Nanobody mutations against a DUF2141 domain-containing protein

The target, a DUF2141 domain-containing protein from Cytophagales (possibly a single domain of it): MLILLSALSLFVSGEEPVKPPKKANLQIEIQNVRTMNGDVYIALFNVKNAFPEGKPMEGKKLEATDKSVQATFSVEPGDYAVAVYHDENGNGKMDKRMFGIPKEPYGFSNNFRPTMSAPKFSDCRFSVGDSGKLISIKLN

The starting nanobody: QVQLQESGGGLVQPGGSLRLSCAASGTIVSKVDMGWYRQAPGKERELVASINKKGTKLYAESVEGRFTISRDNVKNTLYLQMNSLKPEDTAMYYCRDLDSRSWGQGTQVTVSS

Computed backbone of the complex, before any changes:
Amino acid sequence: MLILLSALSLFVSGEEPVKPPKKANLQIEIQNVRTMNGDVYIALFNVKNAFPEGKPMEGKKLEATDKSVQATFSVEPGDYAVAVYHDENGNGKMDKRMFGIPKEPYGFSNNFRPTMSAPKFSDCRFSVGDSGKLISIKLN
Amino acid sequence: QVQLQESGGGLVQPGGSLRLSCAASGTIVSKVDMGWYRQAPGKERELVASINKKGTKLYAESVEGRFTISRDNVKNTLYLQMNSLKPEDTAMYYCRDLDSRSWGQGTQVTVSS
Repeated sequence: MLILLSALSLFVSGEEPVKPPKKANLQIEIQNVRTMNGDVYIALFNVKNAFPEGKPMEGKKLEATDKSVQATFSVEPGDYAVAVYHDENGNGKMDKRMFGIPKEPYGFSNNFRPTMSAPKFSDCRFSVGDSGKLISIKLN
Repeated sequence: QVQLQESGGGLVQPGGSLRLSCAASGTIVSKVDMGWYRQAPGKERELVASINKKGTKLYAESVEGRFTISRDNVKNTLYLQMNSLKPEDTAMYYCRDLDSRSWGQGTQVTVSS
């Protein structure tokens, strides 16, 4: 008969509450999907990523099924930039300006349109708060 | 098959209010992600409000604080309450089931003085 009634004191010492990571929904709508072929690639960058050519924080591939497609990311509140590319022929490659104007559509957050140089993070930056964010990006 | 029917559009003065309704069949509005889109003349359709399965609501910056998305699970109906309407809110408004990618037929909202 060795029942100890003081077992509750063993769970009190040394534990601090762990704050859960705050996540918010970032919904991205892609507009002006002109052909129902191939895939739309969405690349999400934070300030630590080399925008737009480096490795993104997260990416999503969507089938080009409608003139408007959308995806949702779960992210911590903070600053982000987005690059979007429609791979109409399904080759999985983002063509650069090596042979003139790209034939495949692209877009950036804030609907920024670069002219002479690649966009900077600051050109495409937007903030996501605790309540989340919905943005739209129009393919050209 | 999913069917969506919008109603409640009309002509309203700037600063006015309208409530749009989207009656759904072939889907359950509380069990899918739903959205309201709008298309002004010469513009692309844009997503202005969404509500997910868990009831999380998101808004485009252009309508945040003025528009409220909601649903009535008994009537299986999605709503968009539009307050403080501006001429730039003039558009055809569409309901969409985001999971099935089904569209409604649209209801016209015209805001003019």

The site spans the target's strand residues N25, Q27, E29, Q31, S68, Q70, T72, K133, L134, S136 and K138, and its loop residues N32, T65, D66, S131 and G132. Numbering is sequential along each chain, with no antibody scheme. From here on, target residues are labelled as such, and all others belong to the binder.

At the start, CDR2 places S50 against target Q27, and L58 against target N25, G132 and L134. In CDR3, R96 forms a salt bridge with target D66, L98 rests on target Q70, and R101 hydrogen-bonds to target T65. Framework residues Y37, E44, R45, L47 and W103 complete the interface.

All structures and binding effects here are computed predictions, not laboratory measurements. Each step mutates the parent, meaning the best design so far, and is compared with it.

1. What does V32->H do in CDR1? Prediction: Computed binding goes up, and H32 is carried forward. Neither valine nor histidine keeps a steady contact with the target, and elsewhere Y37 stops resting against target E29. The contacts do not explain this gain.

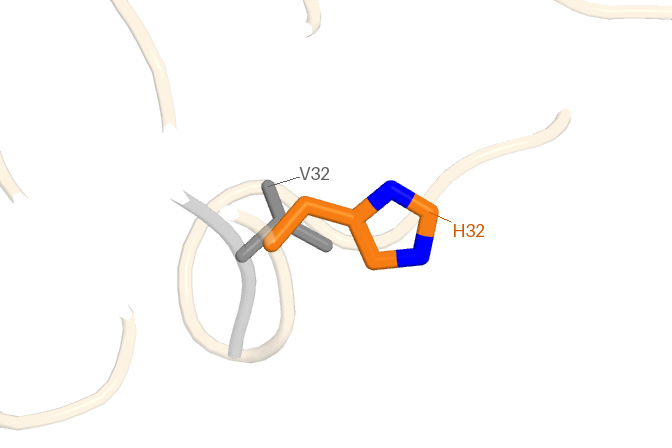
V32->H, with no target residue near enough to draw; close-ups show the old side chain in gray, the new one in orange and target residues in blue. These views use one predicted model apiece and draw its polar contacts as dashes; the text follows the consensus of the predictions, so the two can differ.

2. How does R101->N in CDR3 fare? Prediction: It brings a large predicted gain, and N101 joins the parent. Arginine lies against target T65 and hydrogen-bonds to it, whereas asparagine settles against the neighboring target D66. A compact, neutral amide may fit this loop better than a long, flexible cation, even with an acidic residue nearby.

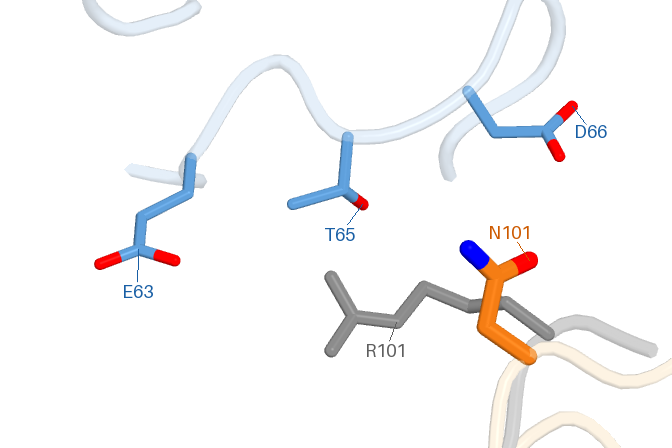
R101->N beside target E63, T65 and D66.

3. What follows from S50->P/N52->S/L58->D in CDR2? Prediction: Computed binding is far weaker, and the parent stays. In the parent, S50 hydrogen-bonds to target Q27, N52 grazes target N25, and L58 lies against target G132, K133 and L134. The variant cannot be placed reliably on the target. Losing a hydroxyl and putting charge into a packed position could each be costly, but this step cannot separate the mutations.

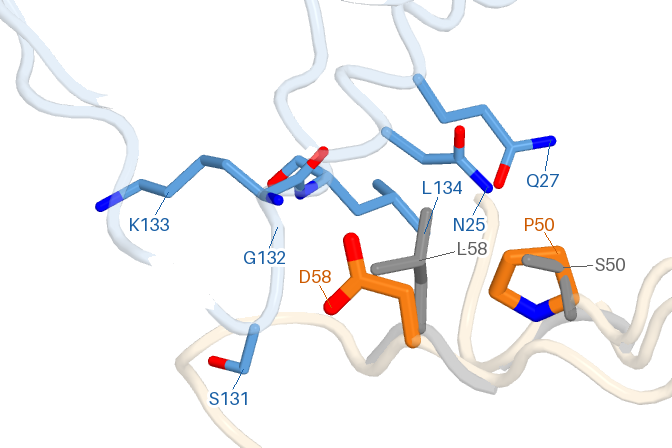
L58->D and S50->P laid onto the parent's pose, near target N25, Q27 and S131 to L134.

4. Does K57->P in CDR2 change anything? Prediction: The variant is a poorer predicted binder, so K57 remains. Neither side chain engages the target steadily, though E44 loses its contact with target Q31. Proline restricts the backbone and removes its amide hydrogen, so the effect may come indirectly, through the shape of the chain beside L58.

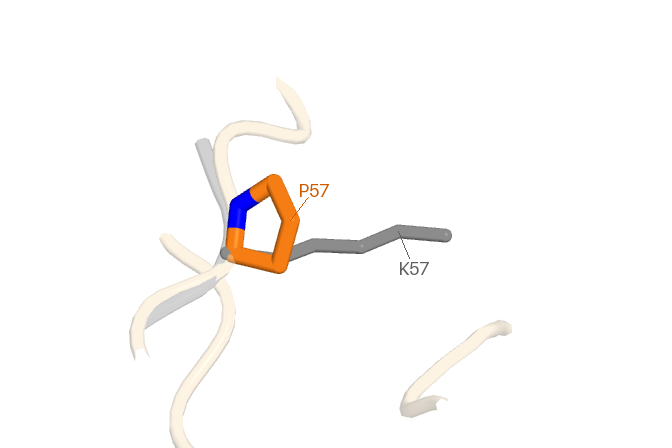
K57->P, with no target residue close enough to be shown.

5. What happens with L58->V? Prediction: Computed binding goes down sharply, and leucine is retained. L58 fits against target G132, K133 and L134, where a loop meets a strand, while the valine variant has no dependable bound arrangement. Valine is also hydrophobic, but it is shorter and branches next to the backbone, which suggests that reach and shape matter here.

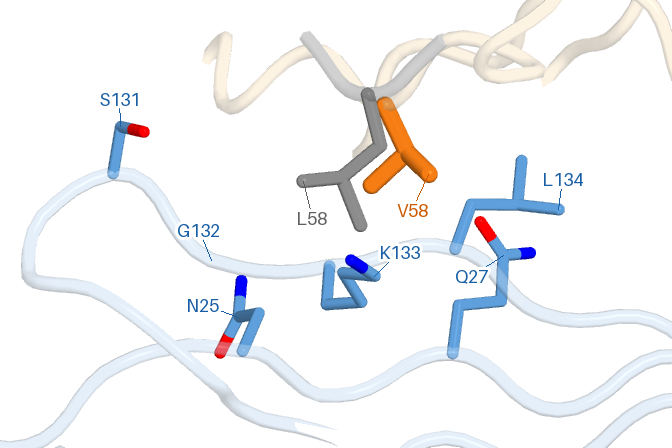
L58->V superimposed on the parent's pose, with target N25, Q27 and S131 to L134.

6. How does S50->M compare with the parent? Prediction: It is far inferior by the score and is dropped. Serine's hydroxyl hydrogen-bonds to target Q27, and with methionine the binder's placement becomes uncertain. The missing hydroxyl, the added bulk against the target strand, or both could be responsible.

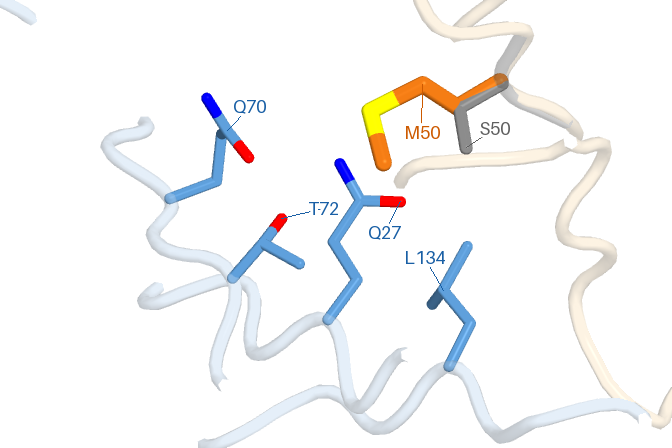
S50->M laid onto the parent's pose, among target Q27, Q70, T72 and L134.

7. What comes of N52->L/L98->M/D99->G, across CDR2 and CDR3? Prediction: Modelled binding is stronger, and all three mutations enter the parent. L52 rests against target N25, which asparagine only brushed. M98 lies on target Q70 as leucine did, and position 99 has no lasting contact before or after. New hydrogen bonds link K54 and T56 to target N25 and Y37 to target Q70, while E44 loses touch with target Q31. CDR2 may be better seated, but no single mutation can take the credit.

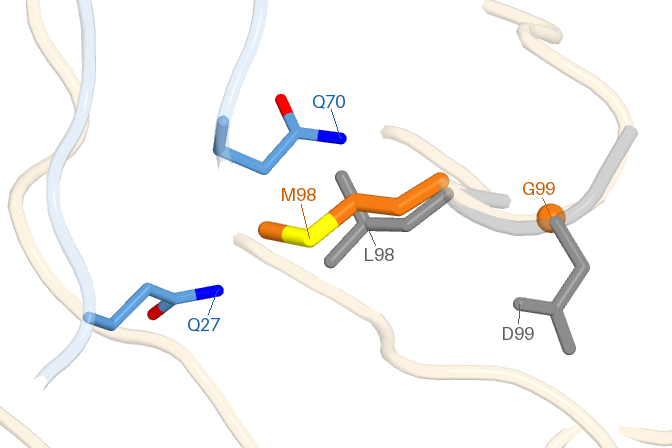
L98->M and D99->G with target Q27 and Q70.

8. What is the effect of L52->Q/R96->S/N101->K? Prediction: A large predicted loss leaves the parent unchanged. Q52 only skims target Q27 and T72, and the hydrogen bonds from K54 and T56 to target N25 vanish. S96 keeps none of arginine's links to target D66, S68 and Q70. K101 hardly reaches target D66 and lacks asparagine's hydrogen bond to the target T65 backbone. L58 also trades target L134 for target N25, and R45 gains a backbone hydrogen bond to target Q31. With both loops disturbed, the cause may be shared.

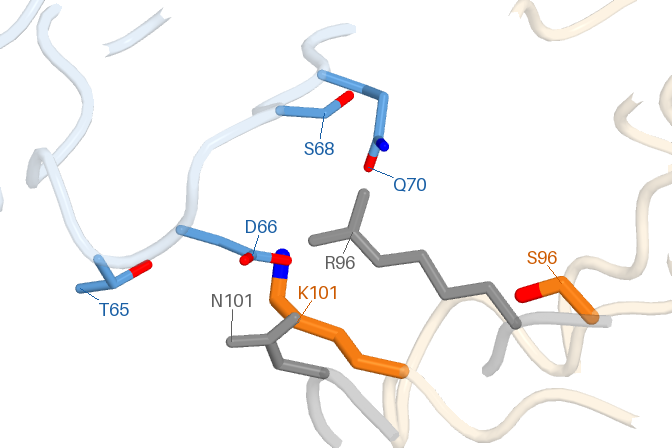
N101->K and R96->S beside target T65, D66, S68 and Q70.

9. What does L58->D do on its own? Prediction: The variant is a far poorer predicted binder and is set aside. No trustworthy pose emerges to replace leucine's fit against target G132, K133 and L134. Target K133 might look like a partner for aspartate, but a short carboxylate is costly to pull out of water and probably cannot replace the nonpolar contact. This mutation could by itself account for step 3, though that does not clear the other two.

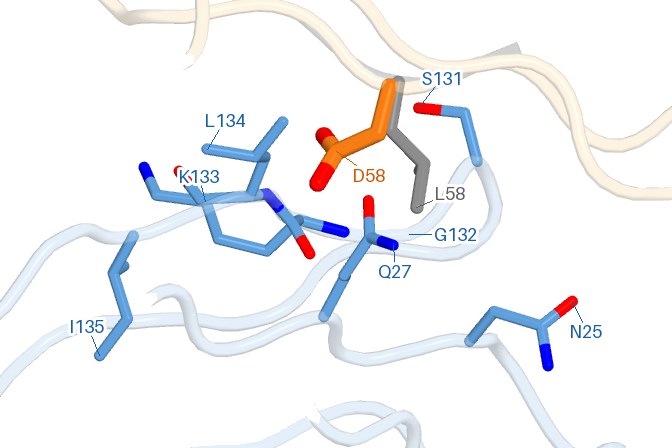
L58->D overlaid on the parent's pose, with target N25, Q27 and S131 to I135.

10. How does an aromatic ring, L58->F, fare? Prediction: Computed binding goes down, so L58 stays. Phenylalanine keeps target L134 but leaves target G132 and K133 for target N25, L26 and Q27. Meanwhile L52, K54 and T56 all lose their hold on target N25. The ring appears to make its new contacts at its neighbors' expense.

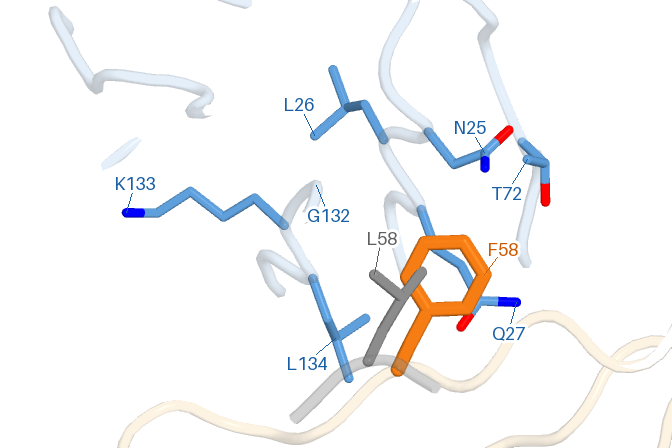
L58->F among target N25 to Q27, T72 and G132 to L134.

11. What about S50->A/L58->F/N101->D? Prediction: Expected binding is much weaker, and none of the three is kept. The variant's position on the target is unresolved. Alanine lacks the hydroxyl that bonds to target Q27, and aspartate would put a negative charge where N101 meets the acidic target D66. Since L58->F alone costs less, one or both of these probably add to the loss.

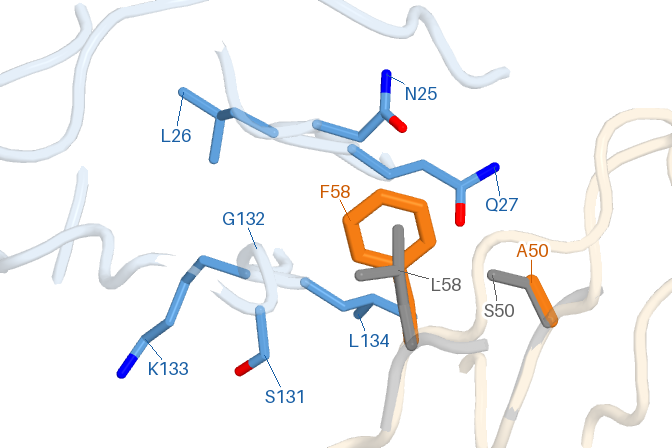
L58->F and S50->A laid onto the parent's pose, near target N25 to Q27 and S131 to L134.

12. Where does L52->Y/L58->I/R96->K lead? Prediction: Computed binding falls steeply, and the parent stands. No reliable complex shows what becomes of the contacts with target N25, the stretch around target L134, or target D66. Tyrosine adds bulk, isoleucine moves the branch toward the backbone, and lysine keeps arginine's charge without its flat, multi-donor tip. Any of these might spoil the fit.

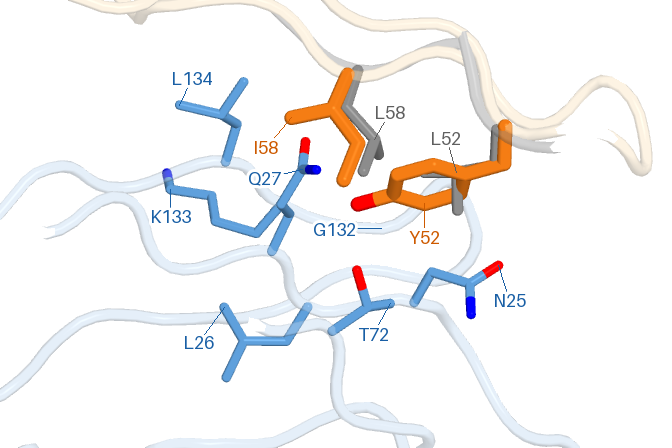
L58->I and L52->Y superimposed on the parent's pose, with target N25 to Q27, T72 and G132 to L134.

13. What does L58->N give? Prediction: It gives a large predicted loss and is discarded. Leucine's seat on target G132, K133 and L134 gives way to an uncertain placement. Asparagine resembles aspartate but is neutral, so charge alone is unlikely to explain step 9. Too little nonpolar reach would fit valine, aspartate and asparagine alike.

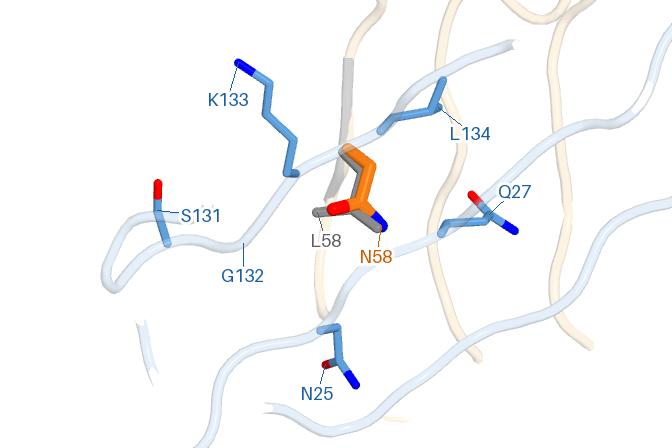
L58->N overlaid on the parent's pose, beside target N25, Q27 and S131 to L134.

14. How does the design respond to R96->Y? Prediction: Modelled binding is weaker, and R96 is retained. Arginine forms a salt bridge with target D66 and hydrogen-bonds to target Q70 and the target S68 backbone, while tyrosine finds no steady partner. Y37 also loses its bond to target Q70, and N101 lets go of target T65 and D66. L58 gains target Q27, but R45 comes near the like-charged target K67. Arginine seems to organize this polar patch.

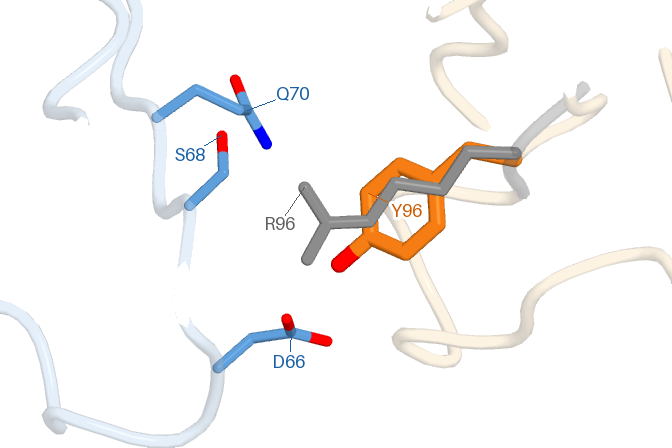
R96->Y with target D66, S68 and Q70.

15. What changes with M98->Y in CDR3? Prediction: The variant is inferior by the score, so M98 remains. Both side chains lie against target Q70, but with tyrosine, Y37 and R96 no longer hydrogen-bond to that glutamine. N101 also stops resting on target D66, while L58 picks up target Q27. A rigid ring may disturb the bonding around target Q70 where a flexible chain can adapt.

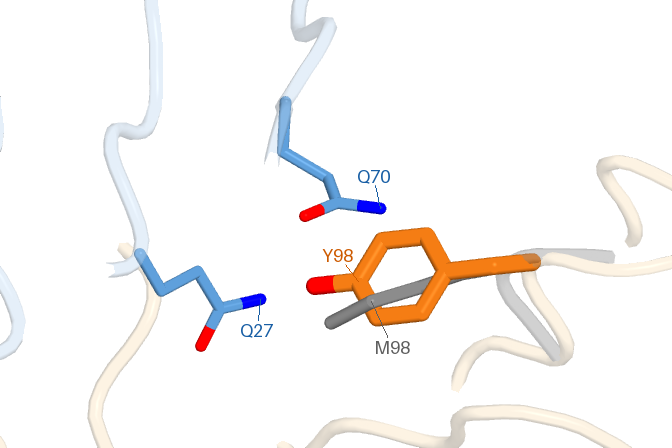
M98->Y next to target Q27 and Q70.

16. What results from Y59->H/R96->Y/N101->G? Prediction: Computed binding goes down, and the parent is kept. Position 59 in CDR2 only brushes target L134 with either side chain. Y96 and G101 make no stable contacts, giving up those of R96 and N101 around target D66. Y37 loses its bond to target Q70, and L58 adds target Q27. The result resembles R96->Y alone, so it says little about the other two mutations.

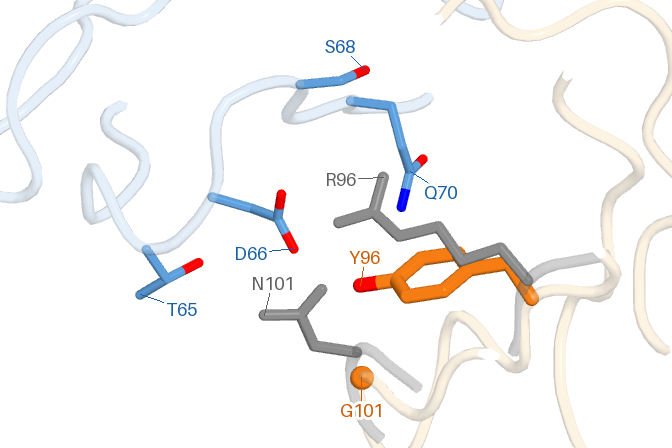
R96->Y and N101->G near target T65, D66, S68 and Q70.

17. How does L58->M compare? Prediction: It makes a poorer predicted binder and is not adopted. Methionine preserves leucine's contacts with target G132, K133 and L134 and extends to target N25. As with phenylalanine, L52, K54 and T56 then lose that asparagine, suggesting that a longer side chain at 58 competes with the rest of CDR2.

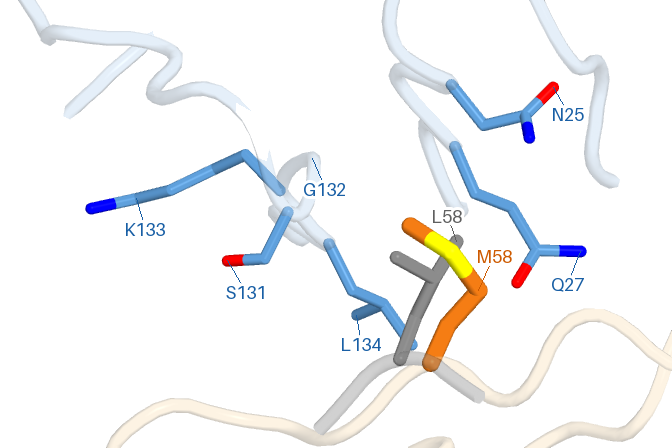
L58->M among target N25, Q27 and S131 to L134.

18. What does L52->K do? Prediction: The result is a predicted loss, and L52 stays. Leucine rests on target N25, whereas lysine lies against target T72 and hydrogen-bonds to it. L58 gains target Q27, but K54 and T56 lose their bonds to target N25, as does Y37 to target Q70. The new hydrogen bond apparently does not repay the network it displaces.

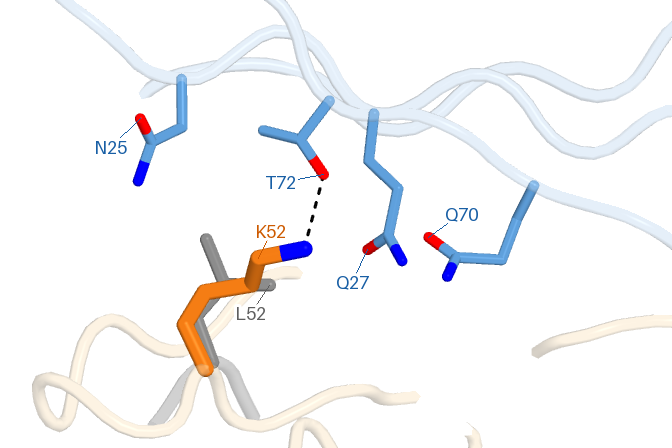
L52->K with target N25, Q27, Q70 and T72.

The best design overall is the parent made in step 7: QVQLQESGGGLVQPGGSLRLSCAASGTIVSKHDMGWYRQAPGKERELVASILKKGTKLYAESVEGRFTISRDNVKNTLYLQMNSLKPEDTAMYYCRDMGSNSWGQGTQVTVSS

It carries V32->H/N52->L/L98->M/D99->G/R101->N. Its predicted binding is far stronger than that of the starting nanobody, and its interface is modelled with confidence.

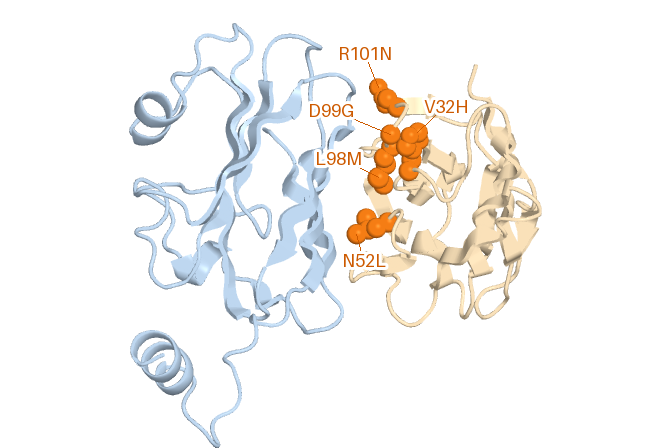
The whole final complex, with the target in pale blue, the binder in pale orange and side chains that differ from the start as orange spheres.

What does this target want from a binder? In CDR2, the predictions favor leucine at 58, fitted against target G132, K133 and L134. They also favor leucine at 52 on target N25, with K54 and T56 hydrogen-bonding to the same residue, and a small hydroxyl side chain at 50 for target Q27.

In CDR3, they favor arginine at 96 to link target D66, S68 and Q70, and a compact, neutral asparagine at 101 beside target T65 and D66. Methionine at 98 suits target Q70 better than tyrosine does, though its advantage over leucine, like the effect of G99, is never isolated. H32 in CDR1 is favored for no reason the contacts reveal. The framework, unmutated throughout, adds Y37 on target Q70, E44 on target N32 and K138, L47 on target E29 and L134, and W103 on target D66.

The predictions argue most strongly against short or polar residues at 58 and methionine at 50. They also disfavor phenylalanine or methionine at 58, tyrosine at 96 or 98, lysine at 52 and proline at 57. More generally, they count against adding a contact at the price of the hydrogen bonds around target N25 and Q70.